Target, a polyketide cyclase from Actinomycetota: MARYVGTVQSNRPADEVFEDLADFTSVAQWDPGVASCEHTGGRKGEVGCRFHVVQDTTGPDIGIDYAITEIEHPRRVVLRGTNAWLVSIDVIVVEPTATGCEVTYDATIKLKGPLALADPLMSLGLKRIGAKAKKGLTDHVNA

Starting nanobody, numbered sequentially along the chain: QVQLQESGGGLVQPGGSLRLSCAASGTPFSPILVGWYRQAPGKERELVASIVLFDVIIYAESVEGRFTISRDNVKNTLYLQMNSLKPEDTAMYYCRDSATDSWGQGTQVTVSS

Here is the predicted structure of the unmutated complex.
Amino acid sequence: MARYVGTVQSNRPADEVFEDLADFTSVAQWDPGVASCEHTGGRKGEVGCRFHVVQDTTGPDIGIDYAITEIEHPRRVVLRGTNAWLVSIDVIVVEPTATGCEVTYDATIKLKGPLALADPLMSLGLKRIGAKAKKGLTDHVNA
Amino acid sequence: QVQLQESGGGLVQPGGSLRLSCAASGTPFSPILVGWYRQAPGKERELVASIVLFDVIIYAESVEGRFTISRDNVKNTLYLQMNSLKPEDTAMYYCRDSATDSWGQGTQVTVSS
């Protein structure tokens, strides 16, 4: 299991930022590792809304199917992503501040398989992905 | 169930180059956590390079800039291009698929004048 938590500031209203990020198709605009994200089913903004993310790799592109599993408008959403060899739990929280909002992105990745949870390289890999994504998220929520 | 076989080792002079190959059979390489490790005499096995997750590759500091890991999914083969070799690179080199906890038998690299 590897976890990344990033917090960024925005000068935009919390409700607007939350609704943009809760539509997970937006991830293709701000996460440089994401090639595309399509809405694939369910109603947007509700539990059961589903997305297909295509992730860039050093080999073939990798698909991950996400679904909203929890949502509390206009502040918190939880997305669960899965494919043949990983599970991802992504929690997005947006809190109002005096000058806009604060966005927290909390991602946990678990690998399926005999020793994947114990591999220290996964923690380092997720930290590197998270640092790049944090920069993209900061730019996106302040654009 | 994945079987890994390294090749391409040998004796080379300092400053030389070698390309190691690791062929996977039985099942394909995992999409993540595939890499190269090495063990010098009297030392513990250490990471050389790994394709960790997505586009993330991690190199040991001692080889960064000199070694390049890559894979060919059609041939189901992992590669290690080793340039600017030094005597300190002398070791048995092992291919690993960490997602399945699989190791190859190793190939010897000796860098000596």
């Amino acid at each position: 299991m590897a976890r990344y938590v990033g917090t960024v500031q925005s000068n935009r209203p919390a409700d607007e930022v939350f609704e943009d990020l809760a539509d997970f198709t937006s991830v293709a605009q701000w996460d440089p590792g994401v090639a595309s994200c399509e809405h694939t089913g369910g109603r947007k903004g509700e539990v059961g809304c589903r997305f297909h993310v295509v992730q860039d790799t050093t080999g073939p592109d990798i698909g991950i199917d996400y679904a909203i599993t929890e949502i509390e408008h206009p502040r918190r959403v939880v997305l669960r992503g899965t494919n043949a060899w990983l599970v991802s739990i992504d929690v997005i929280v947006v809190e109002p501040t005096a000058t806009g909002c604060e966005v927290t992105y909390d991602a946990t990745i678990k690998l399926k398989g005999p020793l994947a949870l114990a591999d220290p390289l996964m923690s380092l890999g997720l930290k590197r992905i998270g640092a790049k994504a944090k920069k993209g998220l900061t730019d996106h929520v302040n654009a | 169930q994945v079987q890994l076989q390294e090749s391409g080792g040998g004796l080379v002079q300092p400053g030389g180059s070698l390309r190691l190959s690791c062929a996977a059979s039985g099942t394909p390489f995992s999409p993540i956590l595939v890499g190269w490790y090495r063990q010098a005499p009297g030392k513990e096995r250490e990471l050389v390079a790994s394709i960790v997750l997505f586009d993330v590759i991690i190199y040991a500091e001692s080889v960064e800039g000199r070694f390049t890991i890559s894979r060919d999914n059609v041939k189901n083969t992992l590669y290690l291009q080793m340039n600017s070799l030094k005597p300190e690179d002398t070791a048995m080199y092992y291919c690993r698929d960490s997602a399945t906890d699989s190791w190859g038998q190793g190939t010897q690299v000796t860098v000596s004048s």

The target site combines a greasy helical stretch (Leu115, Leu121, Met122, Ile129), nearby Trp85, and a loop from Thr57 to Pro60 flanked by strand residues Gln55, Ile62 and Ile64. All structures and binding effects here are computed predictions, not measurements. Each trial mutates the incumbent, meaning the best binder so far.

Trial 1 makes S50R and L53A in CDR2. Ser50 grazes target Leu121, while Leu53 rests against target Met122 and Ile129. In our computational screen, the pair weakens binding greatly, and no reliable pose emerges. Adding a charge beside a greasy surface and trimming a hydrophobic contact could each be costly.

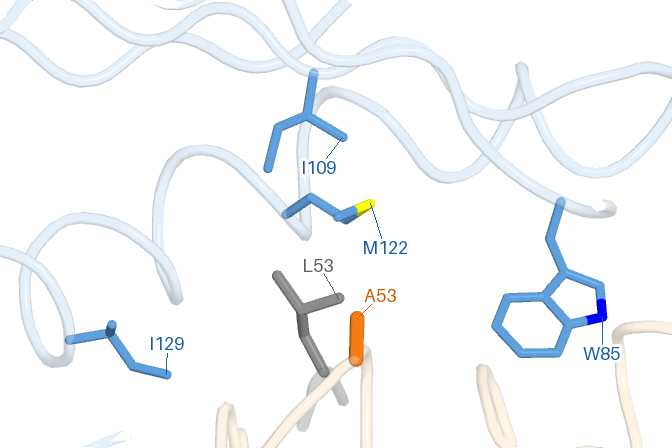
L53A near target Met122 and Ile129, with the old side chain gray, the new one orange and target residues blue. In every panel, a dashed line is a polar contact in that particular model; a bond that most other predictions lack is treated as absent in the text.

Trial 2 combines S30N in CDR1 with V52F in CDR2. Ser30 has no stable contact, and Val52 touches target Leu121 and Met122. For this binder, the pair is predicted to help binding, and it becomes the incumbent. Phe52 additionally reaches target Leu111, Asn30 brushes target Trp85, and the pose shifts. The ring may cover more hydrophobic surface, though neither mutation is tested alone.

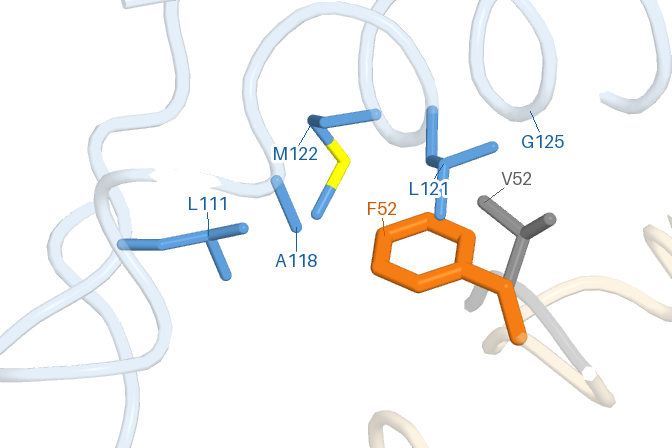
V52F with target Leu111, Leu121 and Met122.

Trial 3 makes L33N in CDR1 and S98V in CDR3. Leu33 sits against target Leu121, and Ser98 skims target Pro114 and Leu115. Predicted affinity falls far below the incumbent's. Neither new residue holds a contact, and binder Phe52 loses target Leu111, suggesting poorer packing in this pose.

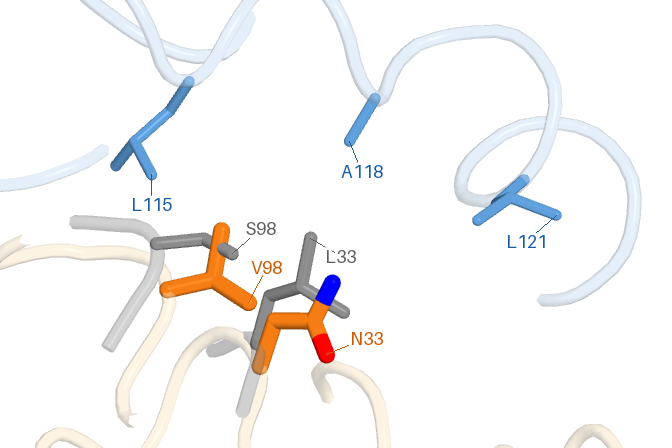
L33N and S98V with target Leu115, Ala118 and Leu121.

Trial 4 pairs I57F in CDR2 with S98V. Ile57 has no lasting contact, and Ser98 lies lightly against target Pro114 and Leu115. Carrying both, the binder is severely impaired in modelled binding. Phe57 just reaches target Arg128, Val98 keeps the serine's faint contacts, and binder Asp101 loses target Pro114. These small changes hardly explain the drop.

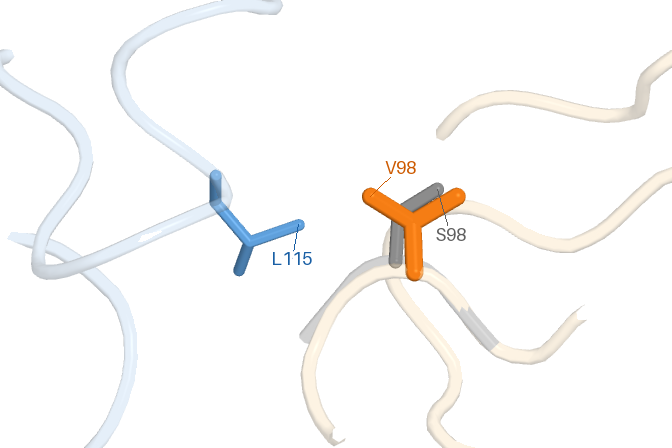
S98V beside target Leu115.

Trial 5 introduces N30Y and I51L. Asn30 brushes target Trp85, and Ile51, in CDR2, brushes target Thr58. The screen predicts much weaker binding and finds no convincing pose. Tyrosine may be too bulky here, or leucine may reshape CDR2.

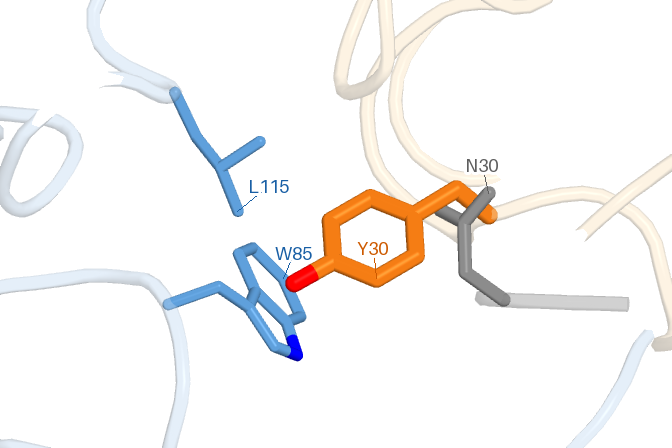
N30Y near target Trp85 and Leu115.

Trial 6 makes P31S, L53F, F54N and V56Q. On the target, Pro31 touches Pro60, Ile62 and Trp85; Leu53 touches Thr57 and Ile62; Phe54 touches Met122, Gly125 and Ile129; and Val56 touches Leu124. The set is predicted to hinder binding badly, leaving no trustworthy pose. Three nonpolar contact residues turn polar at once, which probably removes too much hydrophobic packing.

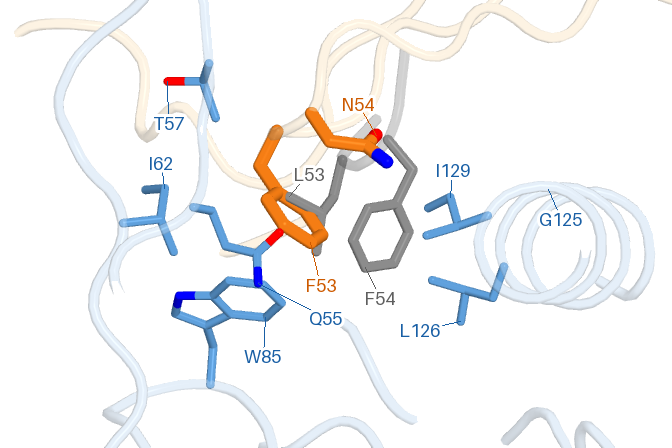
L53F and F54N among target Thr57, Ile62, Gly125 and Ile129.

Trial 7 brings P31Q and D101N. Pro31 nestles against target Pro60, Ile62 and Trp85, while Asp101 in CDR3 meets target Pro114. Computed affinity is diminished versus the incumbent. Gln31 keeps only target Pro60, and Asn101 has no steady partner. A flexible, polar glutamine likely fits this patch less well than proline's compact ring.

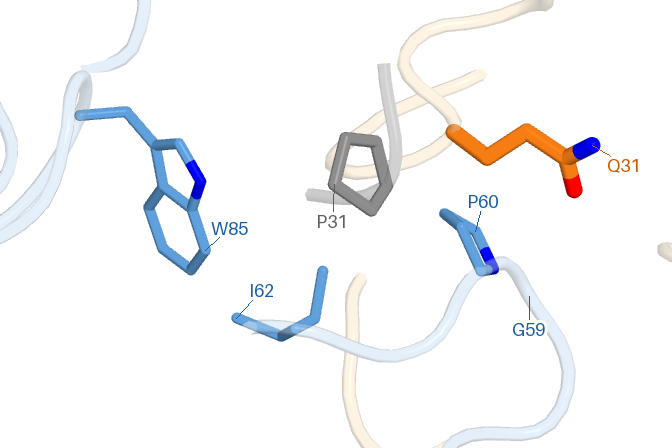
P31Q with target Pro60, Ile62 and Trp85.

Trial 8 makes I32V and F52Y. Ile32 contacts target Trp85 and Leu115, and Phe52 contacts target Leu111, Leu121 and Met122. With these mutations, the binder is impaired in predicted binding. Tyr52 loses target Leu111, which Val32 picks up, and binder Asn73 loses a hydrogen bond to the target Thr58 backbone. The added hydroxyl may be unwelcome in such greasy surroundings.

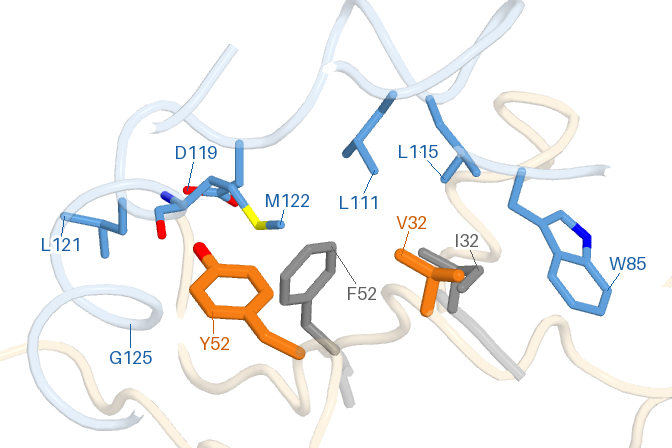
F52Y and I32V with target Trp85, Leu111, Leu115 and Met122.

Trial 9 combines L33F and V56T. Leu33 leans on target Leu121, and Val56 on target Leu124. In the screen, the pair is predicted to weaken binding. Phe33 keeps the leucine's contact, Thr56 moves to target Gly125 and Arg128, and binder Phe54 loses target Met122 and Gly125. The CDR2 rearrangement might be responsible, but the cause is unclear.

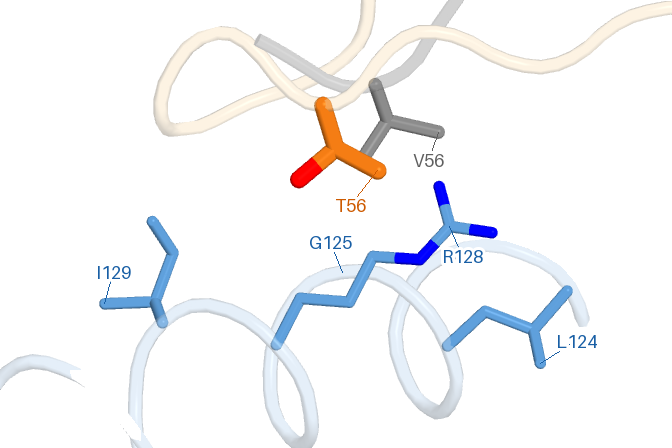
V56T beside target Leu124, Gly125 and Arg128.

Trial 10 makes V56A and I57F. Val56 touches target Leu124, and Ile57 has no consistent partner. The pair helps predicted binding and becomes the incumbent. Ala56 settles against target Gly125 and Ile129, while the Phe57 backbone hydrogen-bonds to target Arg128. Glycine leaves the helix surface open, so a small residue may let CDR2 sit closer. I57F also appeared in unfavorable trial 4, so the ring is no general benefit.

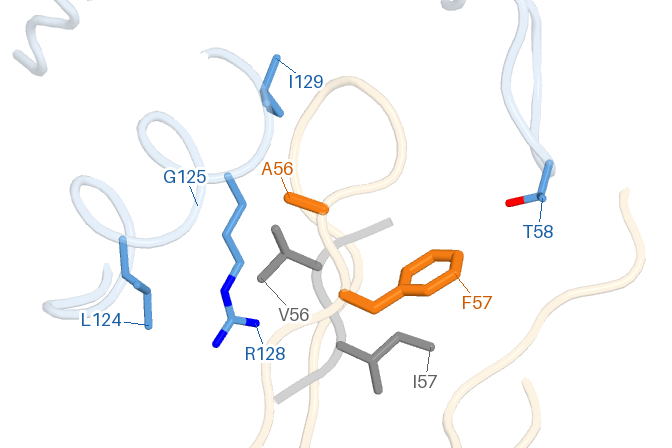
V56A and I57F with target Gly125, Arg128 and Ile129.

Trial 11 introduces F52I and D55S. Phe52 now covers target Leu111, Met122 and Gly125. Asp55 lies against target Thr57 and Thr58, hydrogen-bonding to the latter's side chain and backbone. Modelled affinity drops sharply. Ile52 still contacts the helix, but Ser55 only grazes target Asp56 and Ile129, and the pose shifts. Losing the aspartate's hydrogen bonds plausibly releases the target loop.

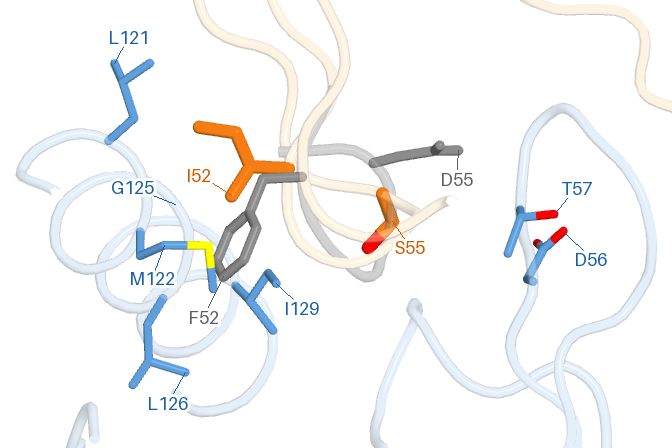
F52I and D55S with target Asp56, Thr57, Met122 and Ile129.

Trial 12 makes N30Y, I32V, F54L and D101E. Asn30 and Asp101 lightly touch target Leu115 and Pro114, respectively. Ile32 contacts target Ile62, Trp85, Leu111 and Leu115, and Phe54 contacts target Gln55, Ile62, Ile64 and Ile129. Carrying all four, the binder is heavily impaired in computed binding, with no dependable pose. Shrinking two well-packed side chains may leave gaps, though N30Y also featured in an earlier loss of pose.

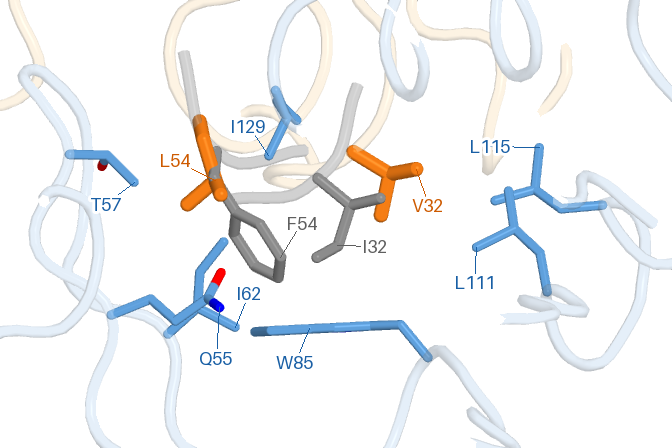
F54L and I32V among target Gln55, Ile62, Trp85 and Ile129.

Trial 13 changes CDR3 with A99Y and D101I. Ala99 rests on target Leu115, and Asp101 skims target Pro114. Our screen predicts far weaker binding. Tyr99 packs against and hydrogen-bonds to target Trp85, but Ile101 has no stable contact, and binder Leu33 loses target Leu115. The new bond may not repay the disturbed packing.

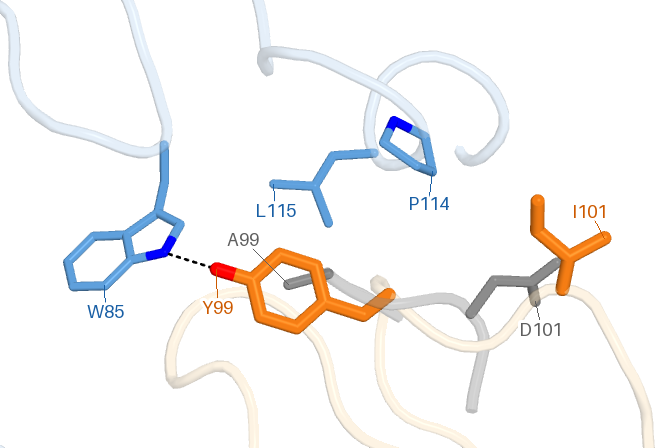
A99Y and D101I with target Trp85, Pro114 and Leu115.

Trial 14 pairs D55S with D101A. Asp55 holds target Thr58 through hydrogen bonds, while Asp101 is only just in reach of target Pro114. The pair is expected to hinder binding severely, and no credible pose is found. Both D55S variants fare badly, which points toward the aspartate's bonds without isolating them.

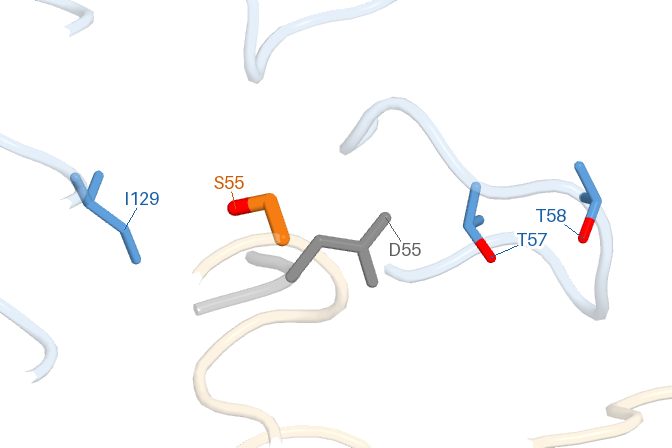
D55S near target Thr57 and Thr58.

Trial 15 makes L33Y, F54R, F57I and S98T. Leu33 touches target Leu115, and Ser98 grazes it and Pro114. Phe54 sits among target Gln55, Ile62, Ile64 and Ile129, and the Phe57 backbone bonds to target Arg128. Predicted affinity is greatly diminished. Tyr33 hydrogen-bonds to target Asp119, Ile57 keeps the backbone bond, and Thr98 makes no steady contact. Arg54 forms a salt bridge with target Asp31 but abandons the isoleucines. The polar gains probably cannot replace that hydrophobic packing.

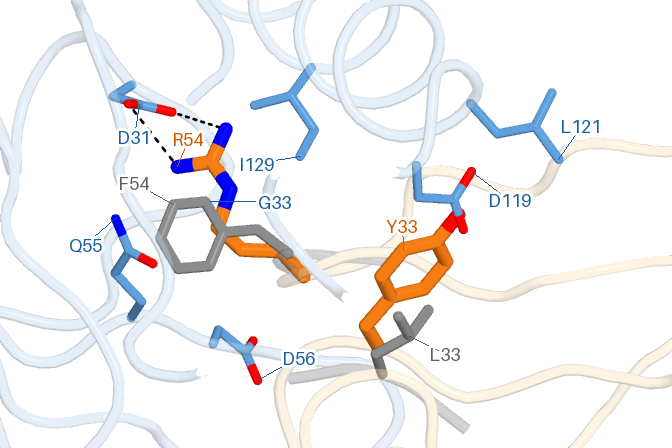
F54R and L33Y with target Asp31, Gln55, Asp119 and Ile129.

Trial 16 makes N30S, L33N, F52V and S98V. Asn30 and Ser98 brush target Leu115, and Leu33 rests against it. Phe52 covers target Leu111, Met122 and Gly125. Carrying this set, the binder is improved in predicted binding and becomes the incumbent. Ser30 has no regular contact, Asn33 meets target Met122, Val52 touches target Leu121 and Met122, and Val98 packs against target Leu115. Binder Leu53 gains target Met122 and Leu126, and Phe54 gains target Leu86. L33N and S98V fared poorly in trial 3, so their value seems to depend on context, perhaps on the smaller residues at binder positions 52 and 56.

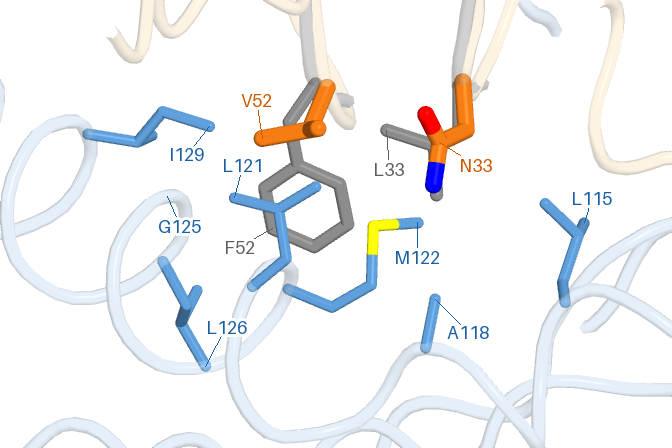
F52V and L33N with target Leu115, Leu121 and Met122.

That design is the overall best: QVQLQESGGGLVQPGGSLRLSCAASGTPFSPINVGWYRQAPGKERELVASIVLFDAFIYAESVEGRFTISRDNVKNTLYLQMNSLKPEDTAMYYCRDVATDSWGQGTQVTVSS

It differs from the start by L33N, V56A, I57F and S98V, with positions 30 and 52 back at their original residues. It is predicted to bind far better than the start, with a confidently modelled interface.

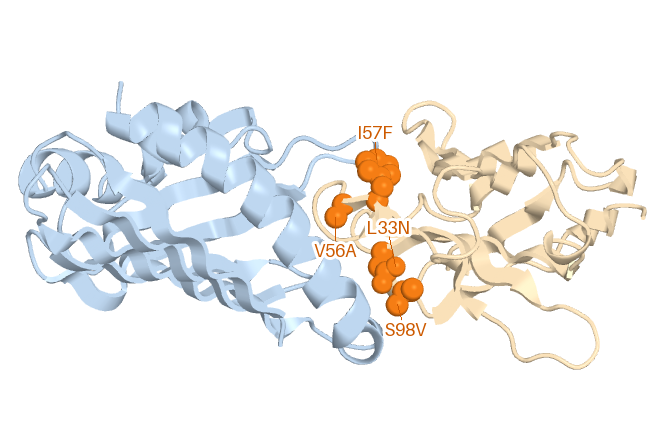
The final complex, with the target pale blue, the binder pale orange and side chains that differ from the start as orange spheres.

The predictions favor a hydrophobic CDR2 core, with Leu53 against target Met122, Leu126 and Ile129, and Phe54 among target Ile62, Ile64, Leu86 and Ile129. Around it, they favor Asp55 hydrogen-bonding to target Thr58, a small residue at 56 facing target Gly125, and the backbone of 57 bonding to target Arg128. Binder position 52 suits a nonpolar side chain, valine or phenylalanine depending on its neighbors. In CDR1, Pro31 and Ile32 cover target Ile62 and Trp85, while compact Val98 and Ala99 in CDR3 meet target Leu115.

The models disfavor variants that shrink Leu53 or Phe54, put polar residues at 31 or 54, replace Asp55 with serine, or add tyrosine at 30, 33, 52 or 99. Every trial combined mutations, so these preferences are inferences. Extra hydrogen bonds and salt bridges do not appear to compensate for lost hydrophobic fit on this target.